# Side-chain swaps in an antibody Fv against a clan AA aspartic protease

The target was a clan AA aspartic protease from Planctomycetota: MNGNVDDSNRALLEVGVRAKFRDDSASVIAWVDTAFDGHFVFSSKLIRDLELETLVETEAVLADGTKVTLETFVAYLDWFGELIPVQVVANEGKFPLLGTALLEKCKLTVDYVSKTVVVDSVG

The starting Fv, with heavy (HC) and light (LC) chains each numbered sequentially: VH: EVQLVESGAEVKKPGSSVKVSCKASGYIFKYGVIHWVRQAPGQGLEWMGGIILFVDLTYYAQKFQGRVTITADESTSTAYMELSSLRSEDTAVYYCARFRVINDTPKAVWGQGTTVTVSS VL: QSALTQPASVSGSLGQSVTISCTGTSSDFGDDKYISWYQQHPGKAPNLMIYESTRASGVSNRFSGSKSGNTASLTISGLQAEDEADYYCSSDNNGRKYVFGGGTKLTVL

Predicted structure:
């Protein structure tokens, strides 16, 4: 899987995402974020445009011990030829993020000189 | 390449519980969706429930709601189905199954089946 | 939960075609539901044959599926002895909640 580094030095991948098995995939440009341990973060607008189904409201604990509810969604990702279910977390105004949960058993190579991104599936 | 291996046959008394295991091999377990389907002797297939592993979401057939619990253990790549308050009509073969779509082609993998006999 | 309705048995001669029907409610056949077909030989686990109109991996093109209204059909052309089995339809909500038909025994004459 190949992507590029943009003029702001973001490592970008184009991925196919759909709400249902039989839908056509929509193209999403996602920023690979190695500090994010989930699958995806999308804006609420992108989630509505893709018509993603609500998965479960998830409770999270902030650093000060306060409990909050996070809204999560289900999408289906075209990933190395397999259609896999993935979790999407909503965050207003965020550029789509791709987290390390999807990079497990993958080799990520980001070359800031050639401006290339390569993700290889390591079986 | 993906294989599902179920636990051995069980004989149970009415009112007890049974826990069937389904060990997966050959692929990334946490991306899987595991379903449980049973078949009583001479009868048809009956869906009991399923689990989407990566988000810990379970779905149960209404008939089994309150009696069935589906869980998974990522460290052992094993899914479990526990059926409580057993009755004679729960005598069946219990299958685990994983349904996939690879290059837009559907594929299914089934366990070999676990025979559960409920008798007094 | 109600099962999908299938005929209890169907028969056909070698080389002929047969069609097995599967009927449900409007809820079973809604826009958010997917119809599948499974083959089961005695003593074996079921085998996925058709997902909507798409054949599963390794399934012969003699098998085809169609859907109209609240009825799905499995058609098997060029009947062979190995096609003698039980056949089940199912309805699912995008791979999450399933309901099966009662099953159809196919006899090859």
């Amino acid at each position: 899987m190949n992507g590029n580094v943009d003029d702001s030095n973001r490592a970008l991948l184009e991925v196919g995402v759909r709400a249902k098995f039989r839908d056509d995939s929509a193209s999403v440009i996602a920023w690979v974020d190695t500090a994010f341990d989930g699958h995806f973060v999308f804006s609420s607008k992108l989630i509505r445009d893709l018509e993603l189904e609500t998965l479960v409201e998830t409770e999270a604990v902030l650093a000060d011990g306060t409990k909050v509810t996070l809204e999560t969604f289900v999408a289906y990702l075209d990933w190395f030829g397999e259609l896999i279910p993935v979790q999407v977390v909503a965050n207003e105004g965020k550029f789509p993020l791709l987290g390390t949960a999807l990079l497990e058993k993958c080799k990520l190579t980001v070359d800031y000189v050639s401006k290339t991104v390569v993700v290889d599936s390591v079986g | 390449e993906v294989q599902l291996v179920e636990s051995g046959a069980e004989v149970k008394k009415p009112g007890s519980s049974v826990k069937v295991s389904c060990k997966a091999s050959g692929y990334i377990f946490k991306y899987g969706v595991i379903h449980w389907v049973r078949q009583a002797p001479g009868q048809g297939l009956e869906w009991m429930g399923g689990i989407i592993l990566f988000v810990d979401l379970t779905y149960y057939a209404q008939k089994f709601q309150g009696r069935v619990t589906i869980t998974a253990d990522e460290s052992t790549s094993t899914a479990y189905m526990e059926l409580s308050s057993l009755r004679s009509e729960d005598t069946a073969v219990y299958y685990c199954a994983r349904f996939r779509v690879i290059n837009d082609t559907p594929k299914a993998v089934w366990g070999q089946g676990t025979t559960v006999t409920v008798s007094s | 939960q109600s099962a999908l309705t299938q005929p209890a048995s169907v028969s056909g001669s070698l080389g002929q075609s047969v069609t097995i029907s599967c009927t449900g409610t409007s809820s079973d056949f809604g826009d958010d539901k997917y119809i599948s077909w499974y083959q089961q030989h005695p003593g074996k686990a079921p085998n996925l044959m058709i997902y909507e109109s798409t054949r599963a991996s390794g399934v012969s093109n003699r098998f085809s599926g169609s859907k109209s209204g609240n009825t799905a059909s499995l058609t098997i052309s060029g009947l062979q002895a190995e096609d003698e089995a039980d056949y089940y339809c199912s309805s699912d909500n995008n791979g999450r909640k399933y309901v099966f038909g009662g099953g159809t025994k196919l006899t090859v004459l």

All structures and binding outcomes here were computed rather than measured, so experiments might tell a different story.

## HC Y31->H

The predicted binding outlook for HC Y31->H was positive. In CDR-H1, tyrosine had rested against target I84 and hydrogen-bonded to the backbone of target A101. Histidine kept the packing but gave up the bond, so the local contacts did not explain the gain. Farther away, LC Y34 picked up packing and a backbone hydrogen bond with target F21, which may have helped. This mutant became the incumbent.

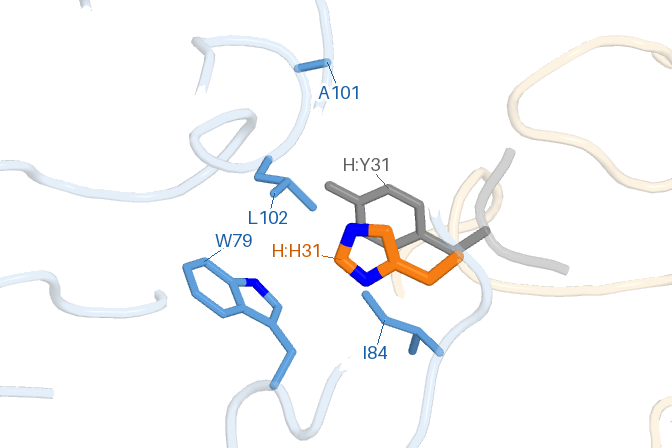
HC Y31->H, with the old side chain in gray, the new one in orange, and target W79, I84, A101 and L102 in blue. Here and below, any dashes link polar atoms that lie close in one sampled model; the discussion ignores those that don't recur across predictions.

## HC Y59->I

The computed outcome of HC Y59->I was no real change in binding. This CDR-H2 tyrosine had only grazed target L55, and isoleucine found no lasting partner, so there was probably little at stake. The incumbent kept its tyrosine.

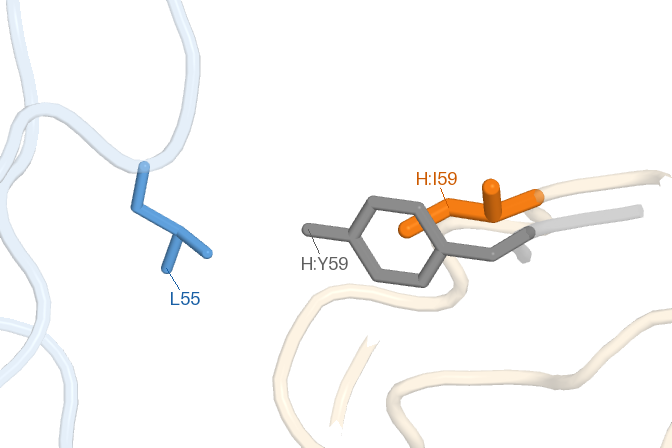
HC Y59->I, shown with target L55.

## HC V101->L

By the model's reckoning, the HC V101->L mutant was a stronger binder than the incumbent. Valine in CDR-H3 had packed against target L83, with a hydrogen bond joining their backbones. Leucine preserved both interactions and also reached target F21. Its extra length plausibly buried more hydrophobic surface, although LC contacts shifted too. The swap was carried forward.

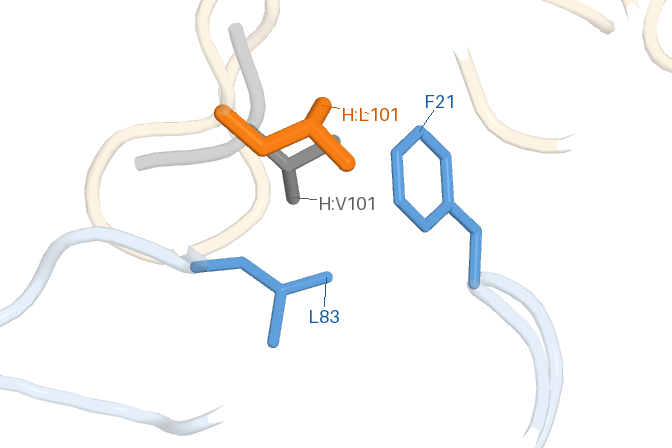
HC V101->L beside target F21 and L83.

## HC G32->R

For HC G32->R, the modelled outlook was negative. The CDR-H1 glycine had made no consistent contact, whereas arginine formed a salt bridge with target E82. That looked attractive on paper, and the contacts alone did not account for the loss. Fitting and desolvating a large charged group where there had been no side chain may have cost more than the bridge returned. Glycine stayed.

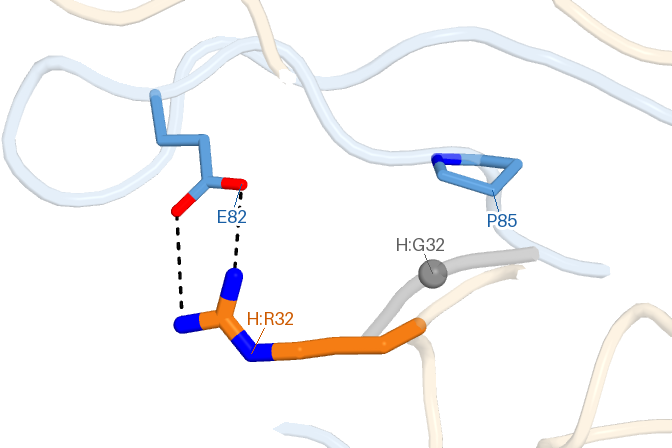
HC G32->R with target E82 and P85.

## HC R100->E

HC R100->E resulted in a predicted loss of binding. This CDR-H3 arginine had formed a salt bridge with target E82, and glutamate put a negative charge beside that same carboxylate. Repulsion was the likely problem, and the swap was dropped.

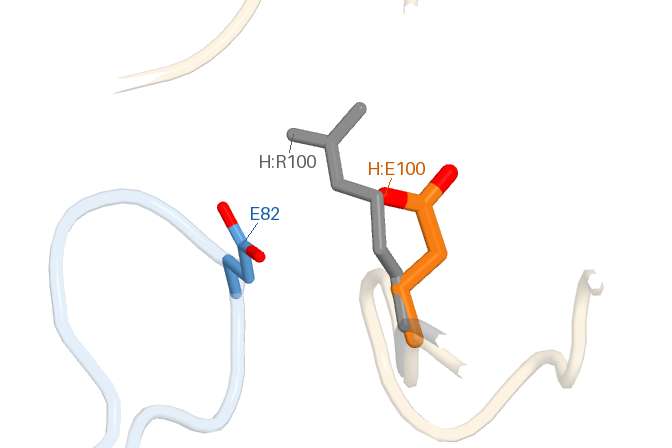
HC R100->E next to target E82.

## HC R100->Y

The model rated the HC R100->Y mutant a stronger binder than the incumbent. Tyrosine surrendered the salt bridge and only brushed target E82, which nevertheless had a positive partner in HC R98. Meanwhile, HC I52 gained packing against target P85, and HC F54 against target I84 and V86.

Taken with the glutamate result, this suggested that HC position 100 did not need a positive charge but tolerated a negative one poorly. The benefit may have come indirectly, through better seating of CDR-H2. This mutant took over as the incumbent.

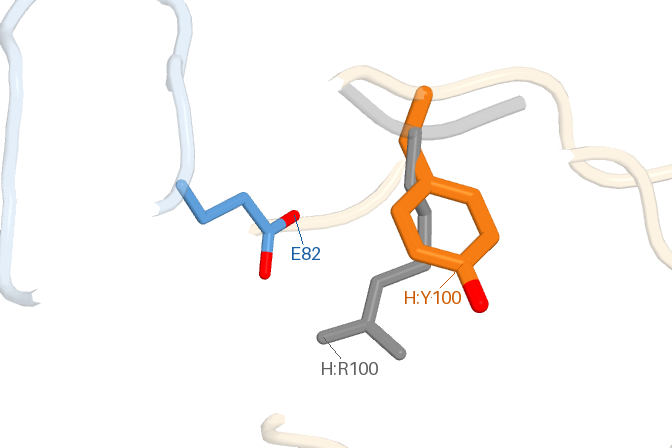
HC R100->Y next to target E82.

## LC R96->L

The computed outlook for LC R96->L was unfavorable. Arginine in CDR-L3 had paired with target E53, while leucine merely skimmed target Y76. LC D32 also ended up near target E53, so the swap apparently traded an attraction for an uncompensated repulsion. The incumbent stood.

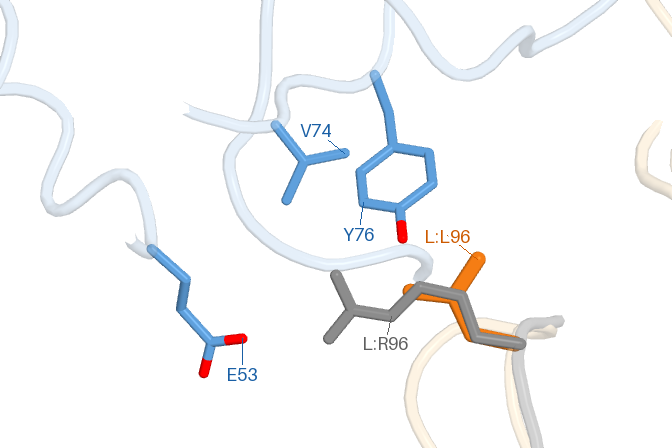
LC R96->L with target E53, V74 and Y76.

## HC I52->D

The predicted outcome of HC I52->D was weaker binding. The CDR-H2 isoleucine had lain against target P85, which aspartate hardly reached. A proline ring offers a carboxylate no hydrogen-bond donor, so lost hydrophobic contact and a poorly solvated charge were reasonable suspects. Isoleucine was retained.

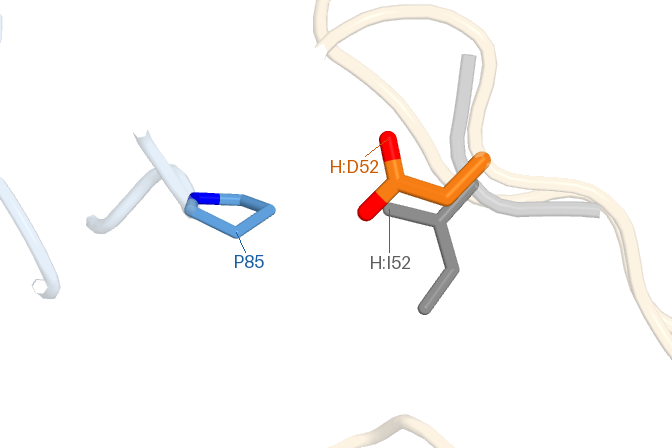
HC I52->D near target P85, with the old binder laid onto the new pose.

## LC N94->M

As modelled, the LC N94->M mutant bound more weakly than the incumbent. The CDR-L3 asparagine had nestled among target K20, F21 and Y76 while hydrogen-bonding to the F21 backbone. Methionine kept those neighbors but lost the bond, suggesting that filling the space was not enough. The swap was not kept.

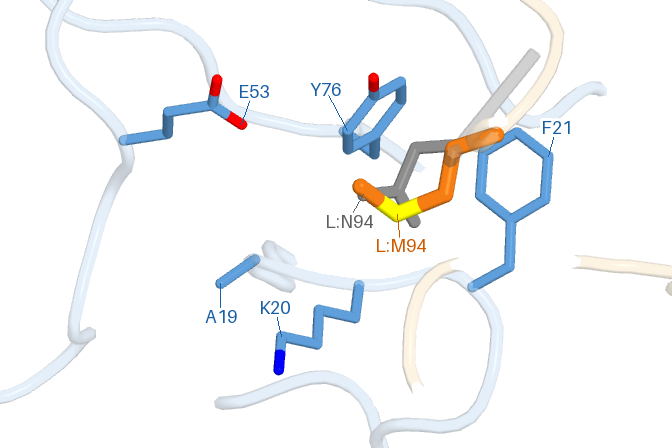
LC N94->M among target A19, K20, F21, E53 and Y76.

## HC D104->W

The predicted outlook for HC D104->W was strongly negative. Aspartate in CDR-H3 had made a salt bridge with target R18, and tryptophan replaced it with packing alone. HC V55 also lost its hold on target P85 and V86. The missing charge and the added bulk may both have contributed, and the incumbent was unchanged.

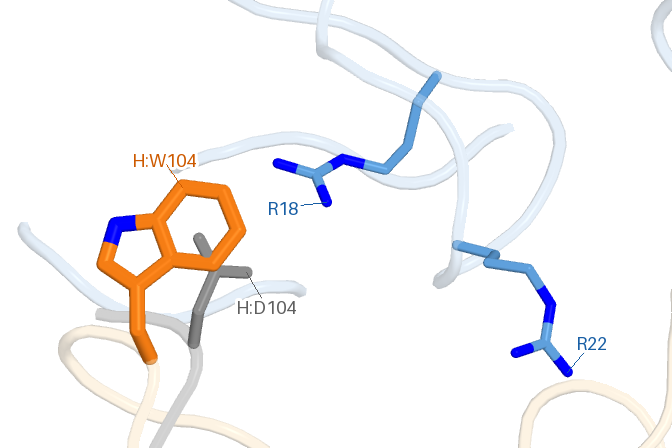
HC D104->W with target R18 and R22.

## HC F54->K

The outcome of HC F54->K was a large loss of computed binding. From CDR-H2, phenylalanine had covered a mostly hydrophobic patch formed by target H39, I84, V86 and L102. Lysine still touched target H39 and added hydrogen bonds to it and to the target A101 backbone, but abandoned the aliphatic residues. Those polar contacts were apparently a poor substitute for a buried ring, and phenylalanine stayed.

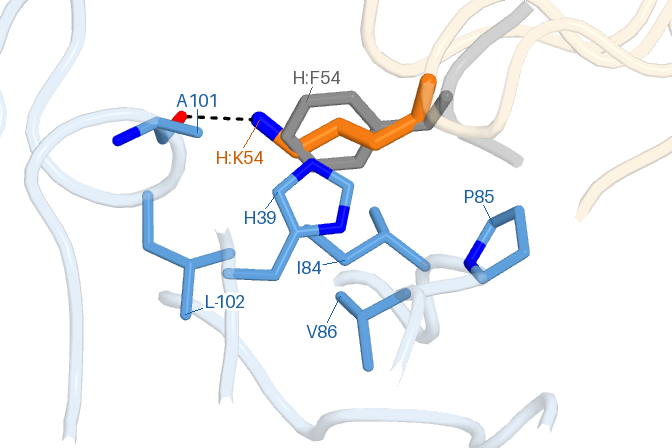
HC F54->K with target H39, I84, P85, V86, A101 and L102.

## LC N94->L

By the model's estimate, the LC N94->L mutant was a far weaker binder than the incumbent. Leucine is close to asparagine in shape and still packed against target K20, F21 and Y76, but its side chain could not bond to the F21 backbone. LC Y51 also lost contact with target F21. This again pointed to a role for the amide, and the swap was discarded.

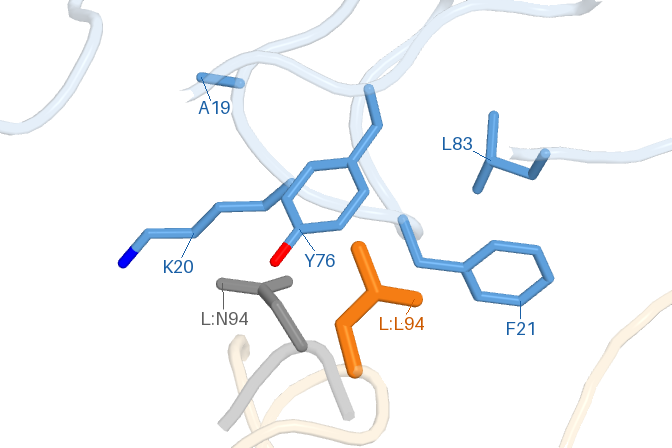
LC N94->L among target A19, K20, F21, Y76 and L83.

## HC L101->I

For HC L101->I, the expected effect on binding was neutral. Like leucine, isoleucine touched target F21 and L83 and kept the backbone pairing with L83. Elsewhere, the bridge from HC D104 to target R18 disappeared while one from LC D31 to target R22 formed. Reaching F21, which valine had not done, seemed to matter more than where the side chain branched. The incumbent kept leucine.

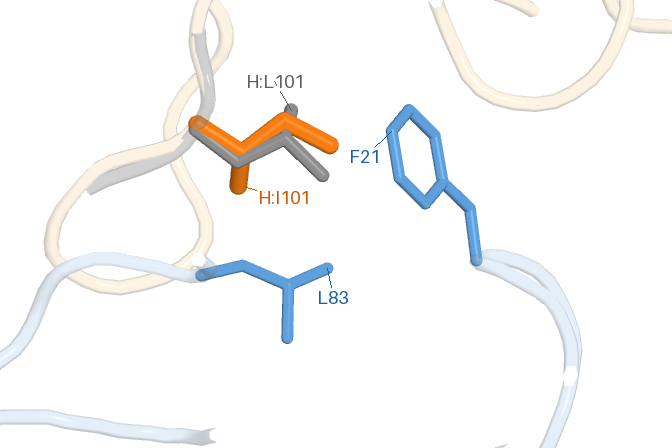
HC L101->I beside target F21 and L83.

## LC N94->V

LC N94->V produced a large drop in predicted binding. Valine packed against target F21 and Y76 and bonded to Y76 through its own backbone, but lost asparagine's contact with target K20 and its bond to the F21 backbone. Every nonpolar replacement tried here lacked that bond, making it a likely common cause, though this did not explain why methionine suffered less. Asparagine remained.

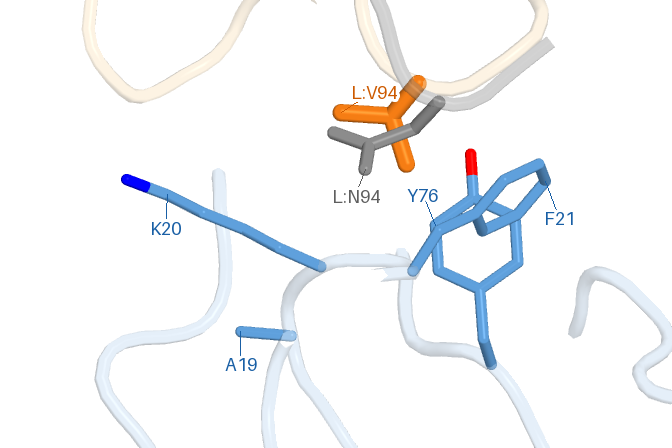
LC N94->V among target A19, K20, F21 and Y76.

## HC Y31->H, V101->L and R100->Y together

The best design carried these three swaps and was predicted to bind far better than the start, with a confidently modelled interface.

Its sequence: VH: EVQLVESGAEVKKPGSSVKVSCKASGYIFKHGVIHWVRQAPGQGLEWMGGIILFVDLTYYAQKFQGRVTITADESTSTAYMELSSLRSEDTAVYYCARFYLINDTPKAVWGQGTTVTVSS VL: QSALTQPASVSGSLGQSVTISCTGTSSDFGDDKYISWYQQHPGKAPNLMIYESTRASGVSNRFSGSKSGNTASLTISGLQAEDEADYYCSSDNNGRKYVFGGGTKLTVL

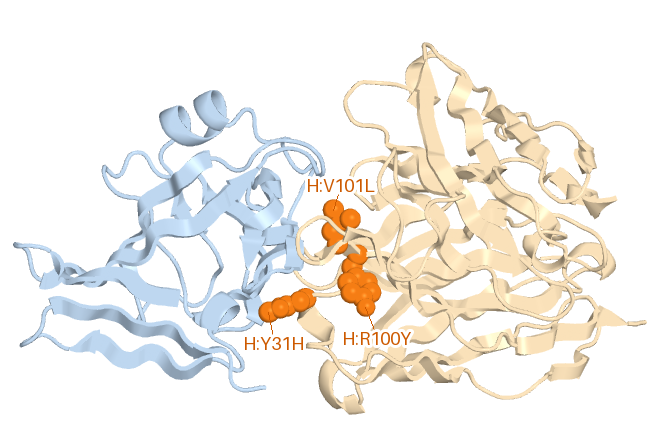
The whole final complex, with the target in pale blue, the binder in pale orange, and HC H31, L101 and Y100 as orange spheres.

## What this target wanted

The predictions favored hydrophobic coverage of the target strand running from L83 to Q87. That meant an aromatic ring at HC 54, a nonpolar side chain at HC 52 against target P85, and leucine or isoleucine at HC 101, long enough to reach target F21 while the backbone paired with L83. Histidine was preferred to tyrosine at HC 31, and tyrosine to either charged residue tried at HC 100, for less obvious reasons.

Around that core, they favored specific polar partners: asparagine at LC 94 for the target F21 backbone, aspartate at HC 104 for target R18, and arginine at LC 96 for target E53. They disfavored making any of these hydrophobic, putting charges at HC 52 or 54, placing an acid beside target E82, or replacing HC G32 with arginine, even though that added a salt bridge.